Designing a minibinder for a Propionibacteriaceae glutaredoxin

How does a small helical protein hold on to a surface that is both positively charged and partly greasy? This site on a glutaredoxin from Propionibacteriaceae sets several arginines and a lysine among methionine, valine, proline and tyrosine. A binder has to cover nonpolar atoms without stranding charged groups away from water or a partner.

The target sequence is: MDMTHHPPTTAETNVSGLPGVTLLVTTGCQYCEDARSELSARSSRAELDLDIVSVGSAYGKALQAAHRPAMFPLVLIDGKRFSVGRLPRRKLDRALSKRAVR

The starting binder, 81 residues long, is: SKSKKLKREVKRLLRMFKALQKEFPDFMEEHDLDEEDLEDMSDKDRLYYLSEIIKFVAKEAKKDPEMMKKYLKFLKKFKNQ

Predicted starting complex, target first:
């Protein structure tokens, strides 16, 4: 029992402390390219950790099945559904600002 | 004109979208469209975005008989306005 327990390595405390953003994209999708550009810029400024996932990948197919997005791209923040379609920049600013206070 | 027809259709879809948010709040939560975000869109983008969400709701409602019954009732009520 005790041999399976380690001192605090929790999913709640990530090493970077940054929000984890997953961007699920498909081909031929202008909103996907717009979101990739904006989120990549924020990631390069250390505002978030970005993971870009193709819908064609095994993980992308699992995300699509789990979330059933009405349109692409699908954006998750820390695994939680955030948006579909055009990236809502004001809503994103509010979400990131709220997490940054922690 | 073409511009007037576009603005009229956007207003119609926006009205339907808000009615869907009220009638199907849990279902619509995942597609939360902030009015601030709509302010930044062209009317062409608004039309596309709103129409895609409305089509998605119809598609999902067809998968569940109770949801479909509620959706048809909503459409009848909405068209009488």
């Amino acid at each position: 029992m005790d041999m399976t327990h380690h001192p605090p390595t929790t999913a709640e405390t990530n090493v970077s402390g940054l929000p984890g953003v997953t961007l699920l994209v498909t081909t031929g999708c202008q909103y996907c390219e717009d979101a990739r550009s904006e989120l990549s810029a924020r990631s390069s400024r250390a505002e978030l950790d970005l993971d870009i996932v193709s819908v064609g990948s095994a993980y992308g197919k699992a995300l699509q099945a789990a979330h059933r997005p009405a349109m692409f791209p699908l954006v998750l923040i820390d695994g939680k559904r955030f948006s579909v379609g055009r990236l809502p920049r004001r809503k994103l600013d509010r979400a990131l600002s709220k997490r940054a206070v922690r | 004109s073409k511009s007037k027809k576009l603005k009229r259709e956007v207003k119609r879809l926006l009205r339907m979208f808000k009615a869907l948010q009220k009638e199907f709040p849990d279902f619509m939560e995942e597609h939360d469209l902030d009015e601030e975000d709509l302010e930044d869109m062209s009317d062409k983008d608004r039309l596309y975005y709103l129409s895609e969400i409305i089509k998605f709701v119809a598609k999902e409602a067809k998968k569940d008989p109770e949801m479909m019954k509620k959706y048809l009732k909503f459409l009848k009520k909405f068209k009488n306005q």

All structures and binding outcomes here come from computation, not from experiment. Each candidate is made from the current lead, the best design so far, and compared with it. Mutations are always in the binder, and target residues are marked as such.

1. Q: What does His31Lys, in helix 2, do to the starting design?

A: It ranks better and becomes the current lead. His31 only grazes target Arg81 and Val84, and Lys31 is just as marginal against target Arg81 and Phe82. The gain may therefore come from its neighbours. Binder Glu29 now rests on target Arg81, while binder Asp32 moves its salt bridge from target Lys91 to target Arg81 and meets target Val84. Binder Met41 loses contact with target Arg86.

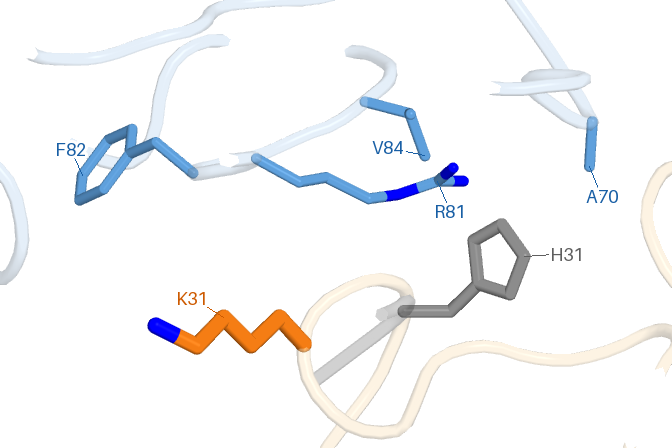
His31Lys is shown with target Arg81, Phe82 and Val84, with the old side chain gray, the new one orange and target residues blue. Each close-up shows one of several predicted models, with close polar atoms joined by dashes; the description keeps to bonds found in a majority of the models.

2. Q: How does Leu47Phe, in helix 4, fare?

A: It comes out far behind in the prediction. Neither side chain keeps a contact with the target, and the only loss is between binder Glu36 and target Lys91. The contacts do not explain so large a drop, though the bigger ring might disturb the binder's own packing.

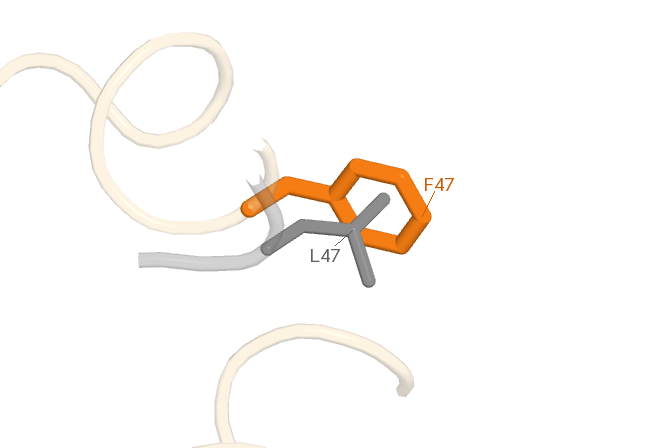
Leu47Phe is shown with no target residue near enough to draw.

3. Q: Asp32Phe swaps a charge for a ring in the loop after helix 2. What follows?

A: The binder is much less likely to bind, by the model. Asp32 forms a salt bridge with target Arg81 and lies against target Val84, whereas the mutant cannot be placed reliably. Phenylalanine cannot replace that charge pairing, which may be what this lead depends on.

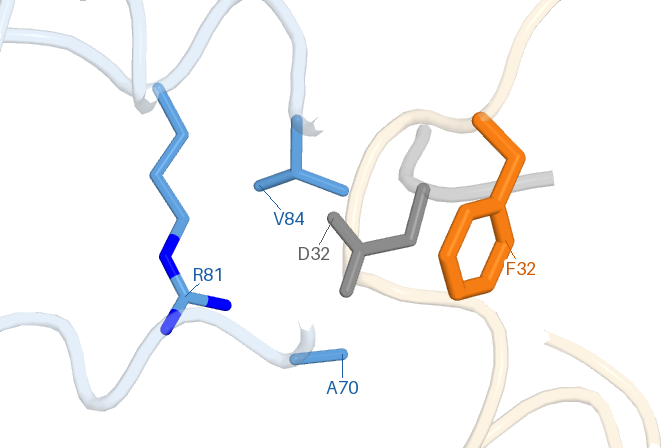
Asp32Phe is shown beside target Ala70, Arg81 and Val84.

4. Q: What happens when Ile53Ala shortens a side chain in helix 4?

A: The mutation is predicted to stabilize the complex, and it joins Lys31 in the current lead. Ile53 presses on target Met71, which Ala53 hardly reaches. Elsewhere, binder Lys31 gains hydrogen bonds to the backbone of target His67 and Arg68, and the backbone of binder Glu30 bonds to target Arg81. Binder Glu29 leaves that arginine, and binder Tyr49 loses target Tyr31 and Val84. Less bulk over the methionine plausibly lets helix 2 settle into these new bonds.

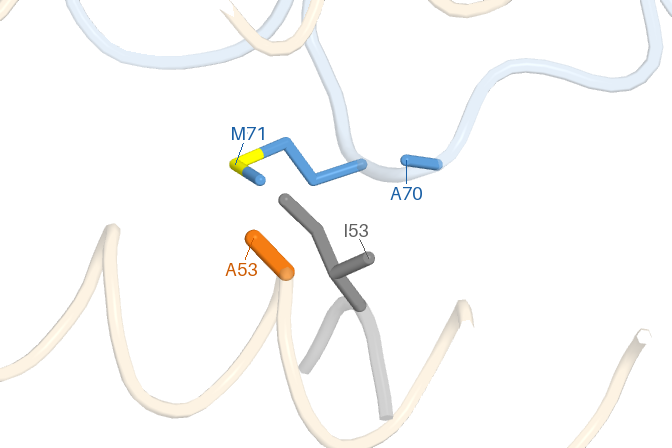
Ile53Ala is shown with target Ala70 and Met71.

5. Q: What of Asp37Phe/Asp40Ala/Tyr48Glu, spanning helices 3 and 4?

A: This candidate ranks far worse. In the current lead, Asp37 touches target Pro88 and pairs with target Lys91. Binder Asp40 forms a salt bridge with target Arg90 and hydrogen bonds with target Arg86, Arg89 and Arg90, while binder Tyr48 lies against target Tyr31. The mutant has no dependable binding geometry. Losing two acids from a basic patch and an aromatic contact could all matter, but their shares cannot be separated.

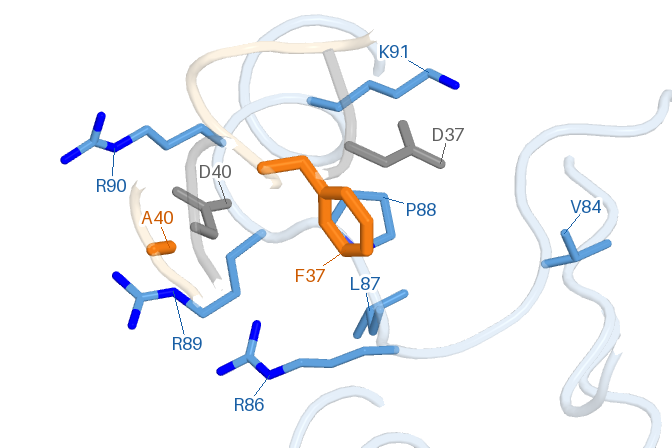
Asp37Phe/Asp40Ala is overlaid on the earlier design's pose, near target Arg86, Pro88, Arg90 and Lys91.

6. Q: With Ala53 in place, how does the loop mutation Asp32Phe do?

A: It is expected to hurt badly. In this lead, Asp32 sits against target Arg81 and Ser83 and keeps its salt bridge to the arginine. With Phe32, the prediction again settles on no clear arrangement, so trimming position 53 is not enough to accommodate the swap.

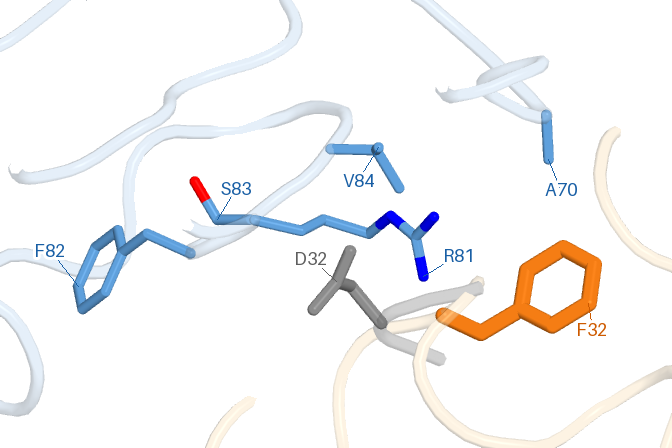
Asp32Phe is shown with target Arg81, Ser83 and Val84.

7. Q: Where does Lys31His/Asp32Phe/Glu39Lys, running from helix 2 through the loop to helix 3, land?

A: It comes out ahead in the prediction, and all three mutations enter the current lead. The binder shifts, and Phe32 covers target Ala70 and Met71, where Asp32 had instead paired with target Arg81. Binder His31 gives up the lysine's hydrogen bonds to the target backbone. Binder Lys39 has no lasting contact, whereas Glu39 touched target Arg90 and paired with target Arg94. Binder Asp37 takes over that salt bridge, and binder Leu33 moves from target Ala70 to target Pro88. The new pose seems to give the ring a nonpolar home, though this candidate alone credits no single mutation.

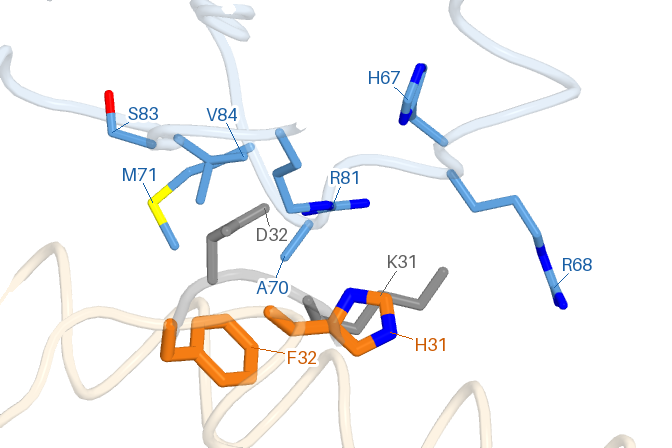
Lys31His/Asp32Phe is shown with target His67, Arg68, Ala70, Met71 and Arg81.

8. Q: What is the effect of Phe32Val/Ala53Met/Glu60Gln, in the loop and helix 4?

A: The set is predicted to destabilize the complex severely, and no trustworthy pose emerges. It removes the ring from target Ala70 and Met71, adds bulk beside that methionine, and neutralizes the acid paired with target Arg68. Any of these could contribute.

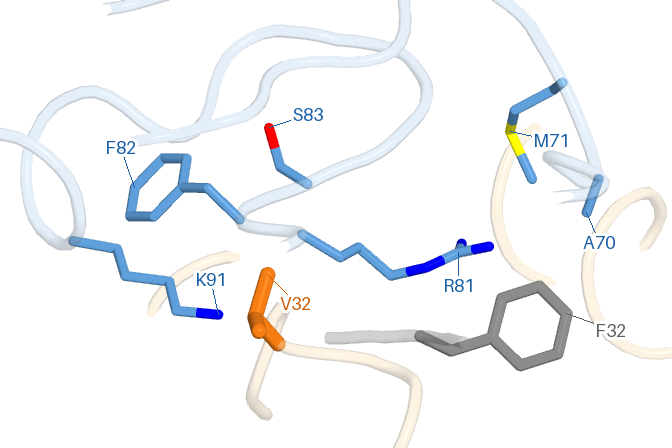
Phe32Val is overlaid on the earlier design's pose, with target Ala70, Met71 and Arg81.

9. Q: How about Met28Phe/Tyr48Asn/Lys63Glu, in helices 2 and 4?

A: By the model, binding becomes far less likely. Binder Met28 has no regular target partner, Tyr48 rests on target Tyr31, and Lys63 sits near the like charge of target Arg68. An acid at 63 could in principle relieve that repulsion, yet the mutant cannot be positioned with confidence. The lost tyrosine is one suspect, but it is not isolated here.

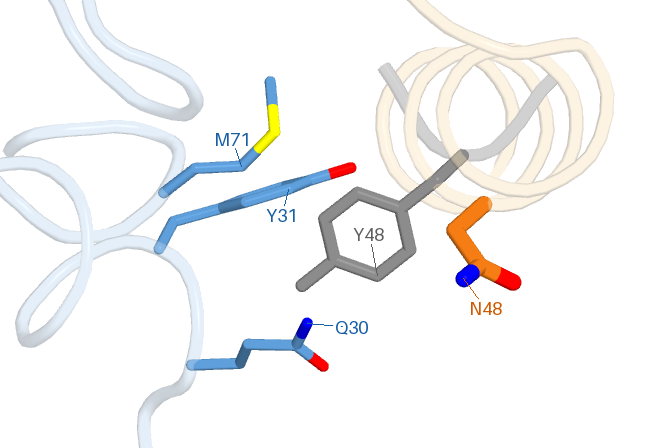
Tyr48Asn is shown with target Gln30, Tyr31 and Met71.

10. Q: What does His31Lys do in helix 2 now that Phe32 is next door?

A: It ranks far worse, so histidine stays. His31 only brushes target His67, Arg68, Arg81 and Val84, yet lysine leaves the binder without a convincing pose. The same mutation helped beside Asp32, while every candidate combining Lys31 with Phe32 has fallen far behind. The two residues may favor incompatible placements of the loop.

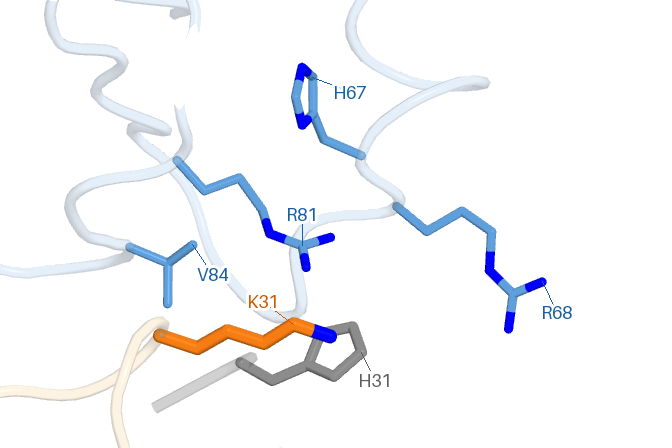
His31Lys is shown among target His67, Arg68, Arg81 and Val84.

11. Q: Met41Val alters the loop between helices 3 and 4. With what result?

A: It is expected to hurt a great deal. Both side chains touch target Arg86, but with valine the binder shifts. Binder Phe32 leaves target Ala70 and Met71 for target Arg81, and binder Leu33 loses target Pro88. New salt bridges to target Lys91 and Arg94 apparently do not compensate. The short, branched side chain may reach its partner only at the cost of nonpolar packing elsewhere.

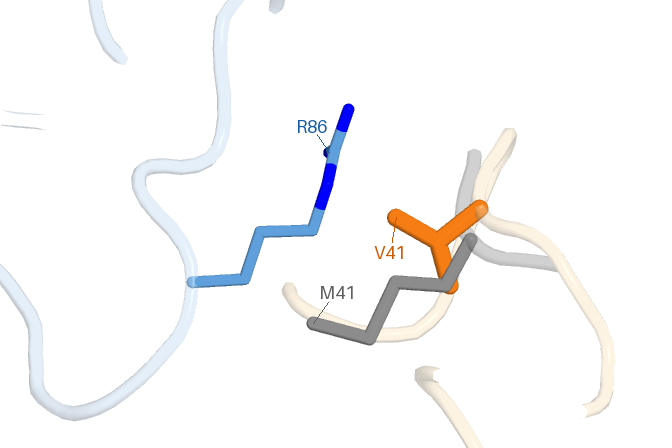
Met41Val is shown beside target Arg86.

12. Q: What does Tyr48Ser, alone in helix 4, do?

A: The prediction puts it far behind. Tyr48 lies against target Tyr31, while serine makes no sustained contact. With no other contact changing, the lost packing between the two tyrosines is the likely cause.

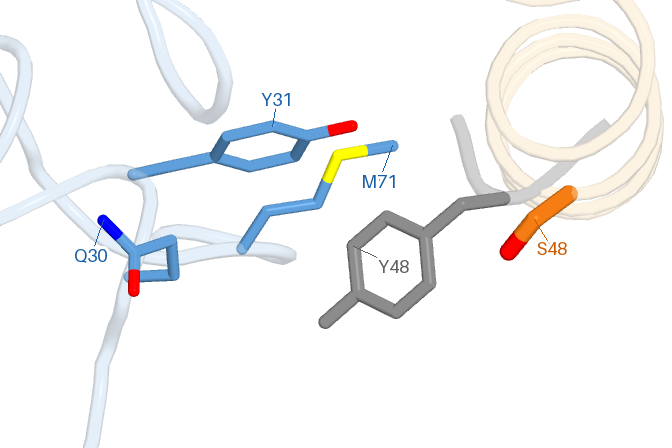
Tyr48Ser is shown with target Gln30, Tyr31 and Met71.

13. Q: And Tyr49Thr, one step along helix 4?

A: It ranks worse. Threonine still touches target Met71, as tyrosine does, and binder His31 gains hydrogen bonds to the target backbone. However, binder Leu33 loses target Pro88, and binder Asp37 loses target Lys91 and Arg94. The smaller residue seems to favor one edge of the interface at the other's expense.

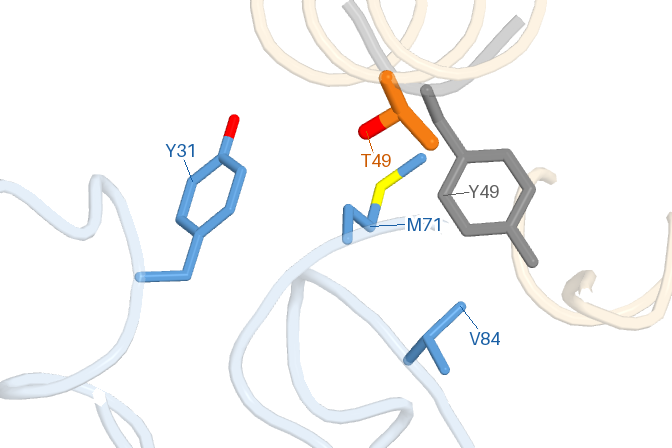
Tyr49Thr is shown with target Tyr31, Met71 and Val84.

14. Q: How does the loop after helix 3 take Met41Tyr?

A: The ranking is about level, and the current lead keeps methionine. Tyr41 preserves the packing against target Arg86 and adds a hydrogen bond to its backbone, while binder Tyr49 gains target Val84. Set beside valine, this suggests that reach matters here, although the added contacts bring no clear predicted benefit.

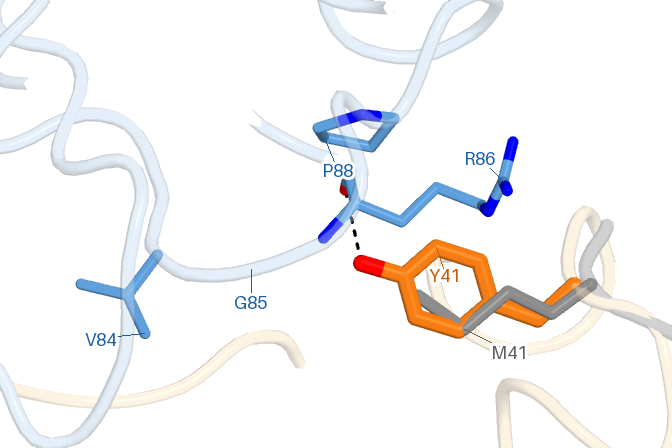
Met41Tyr is shown with target Val84, Gly85, Arg86 and Pro88.

15. Q: Tyr48Leu puts an aliphatic side chain in helix 4. How does it compare?

A: It is predicted to destabilize the complex greatly. Leucine, like tyrosine, contacts target Tyr31, so contacts alone do not account for the drop. Taken with serine, it suggests a need for tyrosine's broad ring or its hydroxyl, beyond mere hydrophobicity.

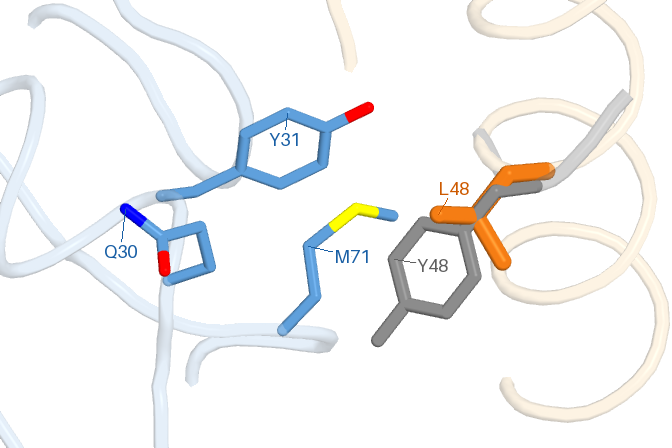
Tyr48Leu is shown with target Gln30, Tyr31 and Met71.

16. Q: What comes of Glu30Asp/Asp40Trp/Ala53Leu, in helices 2, 3 and 4?

A: This candidate ranks far worse, with no reliable placement. Binder Glu30 and Ala53 only skim target Arg81 and Met71, respectively, whereas binder Asp40 holds a salt bridge with target Arg90. Replacing that acid with bulky tryptophan is a plausible cause, but the other mutations cannot be cleared.

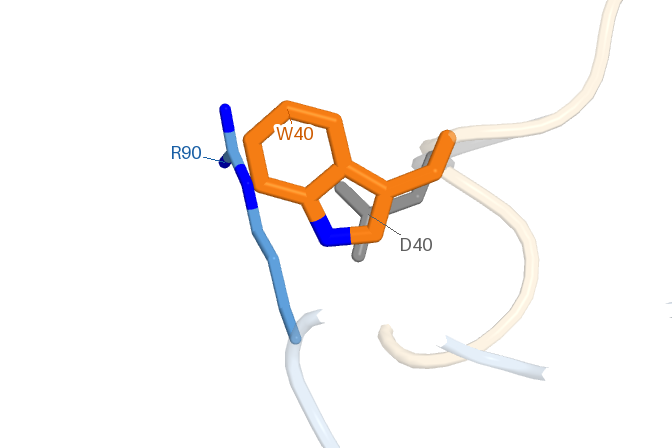
Asp40Trp is overlaid on the earlier design's pose beside target Arg90.

17. Q: What does Phe56Leu do in helix 4?

A: It makes binding much less likely, by the model. Phe56 lies over target Ala70, and with leucine the pose becomes uncertain. A flat ring probably covers this small residue and its loop better than a branched chain can.

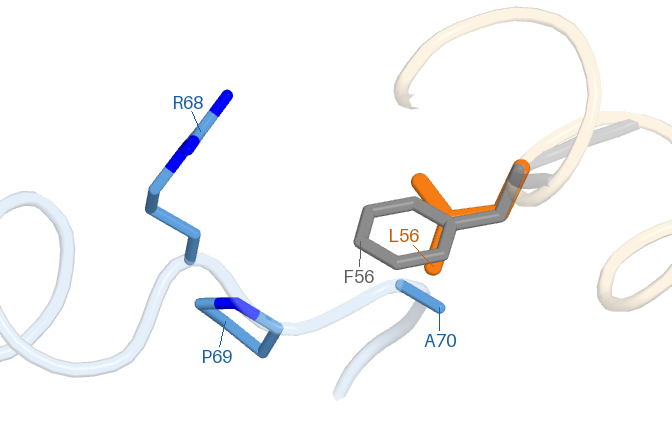
Phe56Leu is overlaid on the earlier design's pose, with target Arg68, Pro69 and Ala70.

The best design overall is candidate 7, which ranks far better than the start and has a confidently predicted interface. It carries Asp32Phe/Glu39Lys/Ile53Ala, with position 31 back at histidine.

Its sequence is: SKSKKLKREVKRLLRMFKALQKEFPDFMEEHFLDEEDLKDMSDKDRLYYLSEAIKFVAKEAKKDPEMMKKYLKFLKKFKNQ

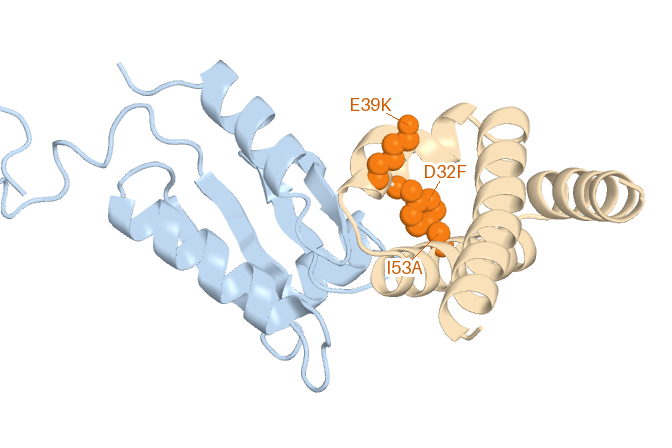
The final complex is shown with the target pale blue, the binder pale orange and side chains that differ from the start as orange spheres.

So what does this target want from a binder? The predictions favor aromatic side chains over its nonpolar patch: Tyr48 on target Tyr31, Tyr49 on target Met71, Phe56 on target Ala70, and Phe32 on target Ala70 and Met71. Binder Phe32 is favored only in the company of His31 and Lys39, and the lysine's own contribution is unresolved. Binder position 53 does better with alanine than isoleucine, and position 41 suits a long side chain, methionine or tyrosine, against target Arg86.

Around that patch, the favored design meets arginines with acids: Asp37 with target Arg94, Asp40 with target Arg90, Asp45 with target Arg86, and Glu60 with target Arg68, although none is tested alone. In the binder, the predictions argue against smaller, nonaromatic residues at 48, 49 and 56, valine at 41, phenylalanine at 47, and Lys31 beside Phe32.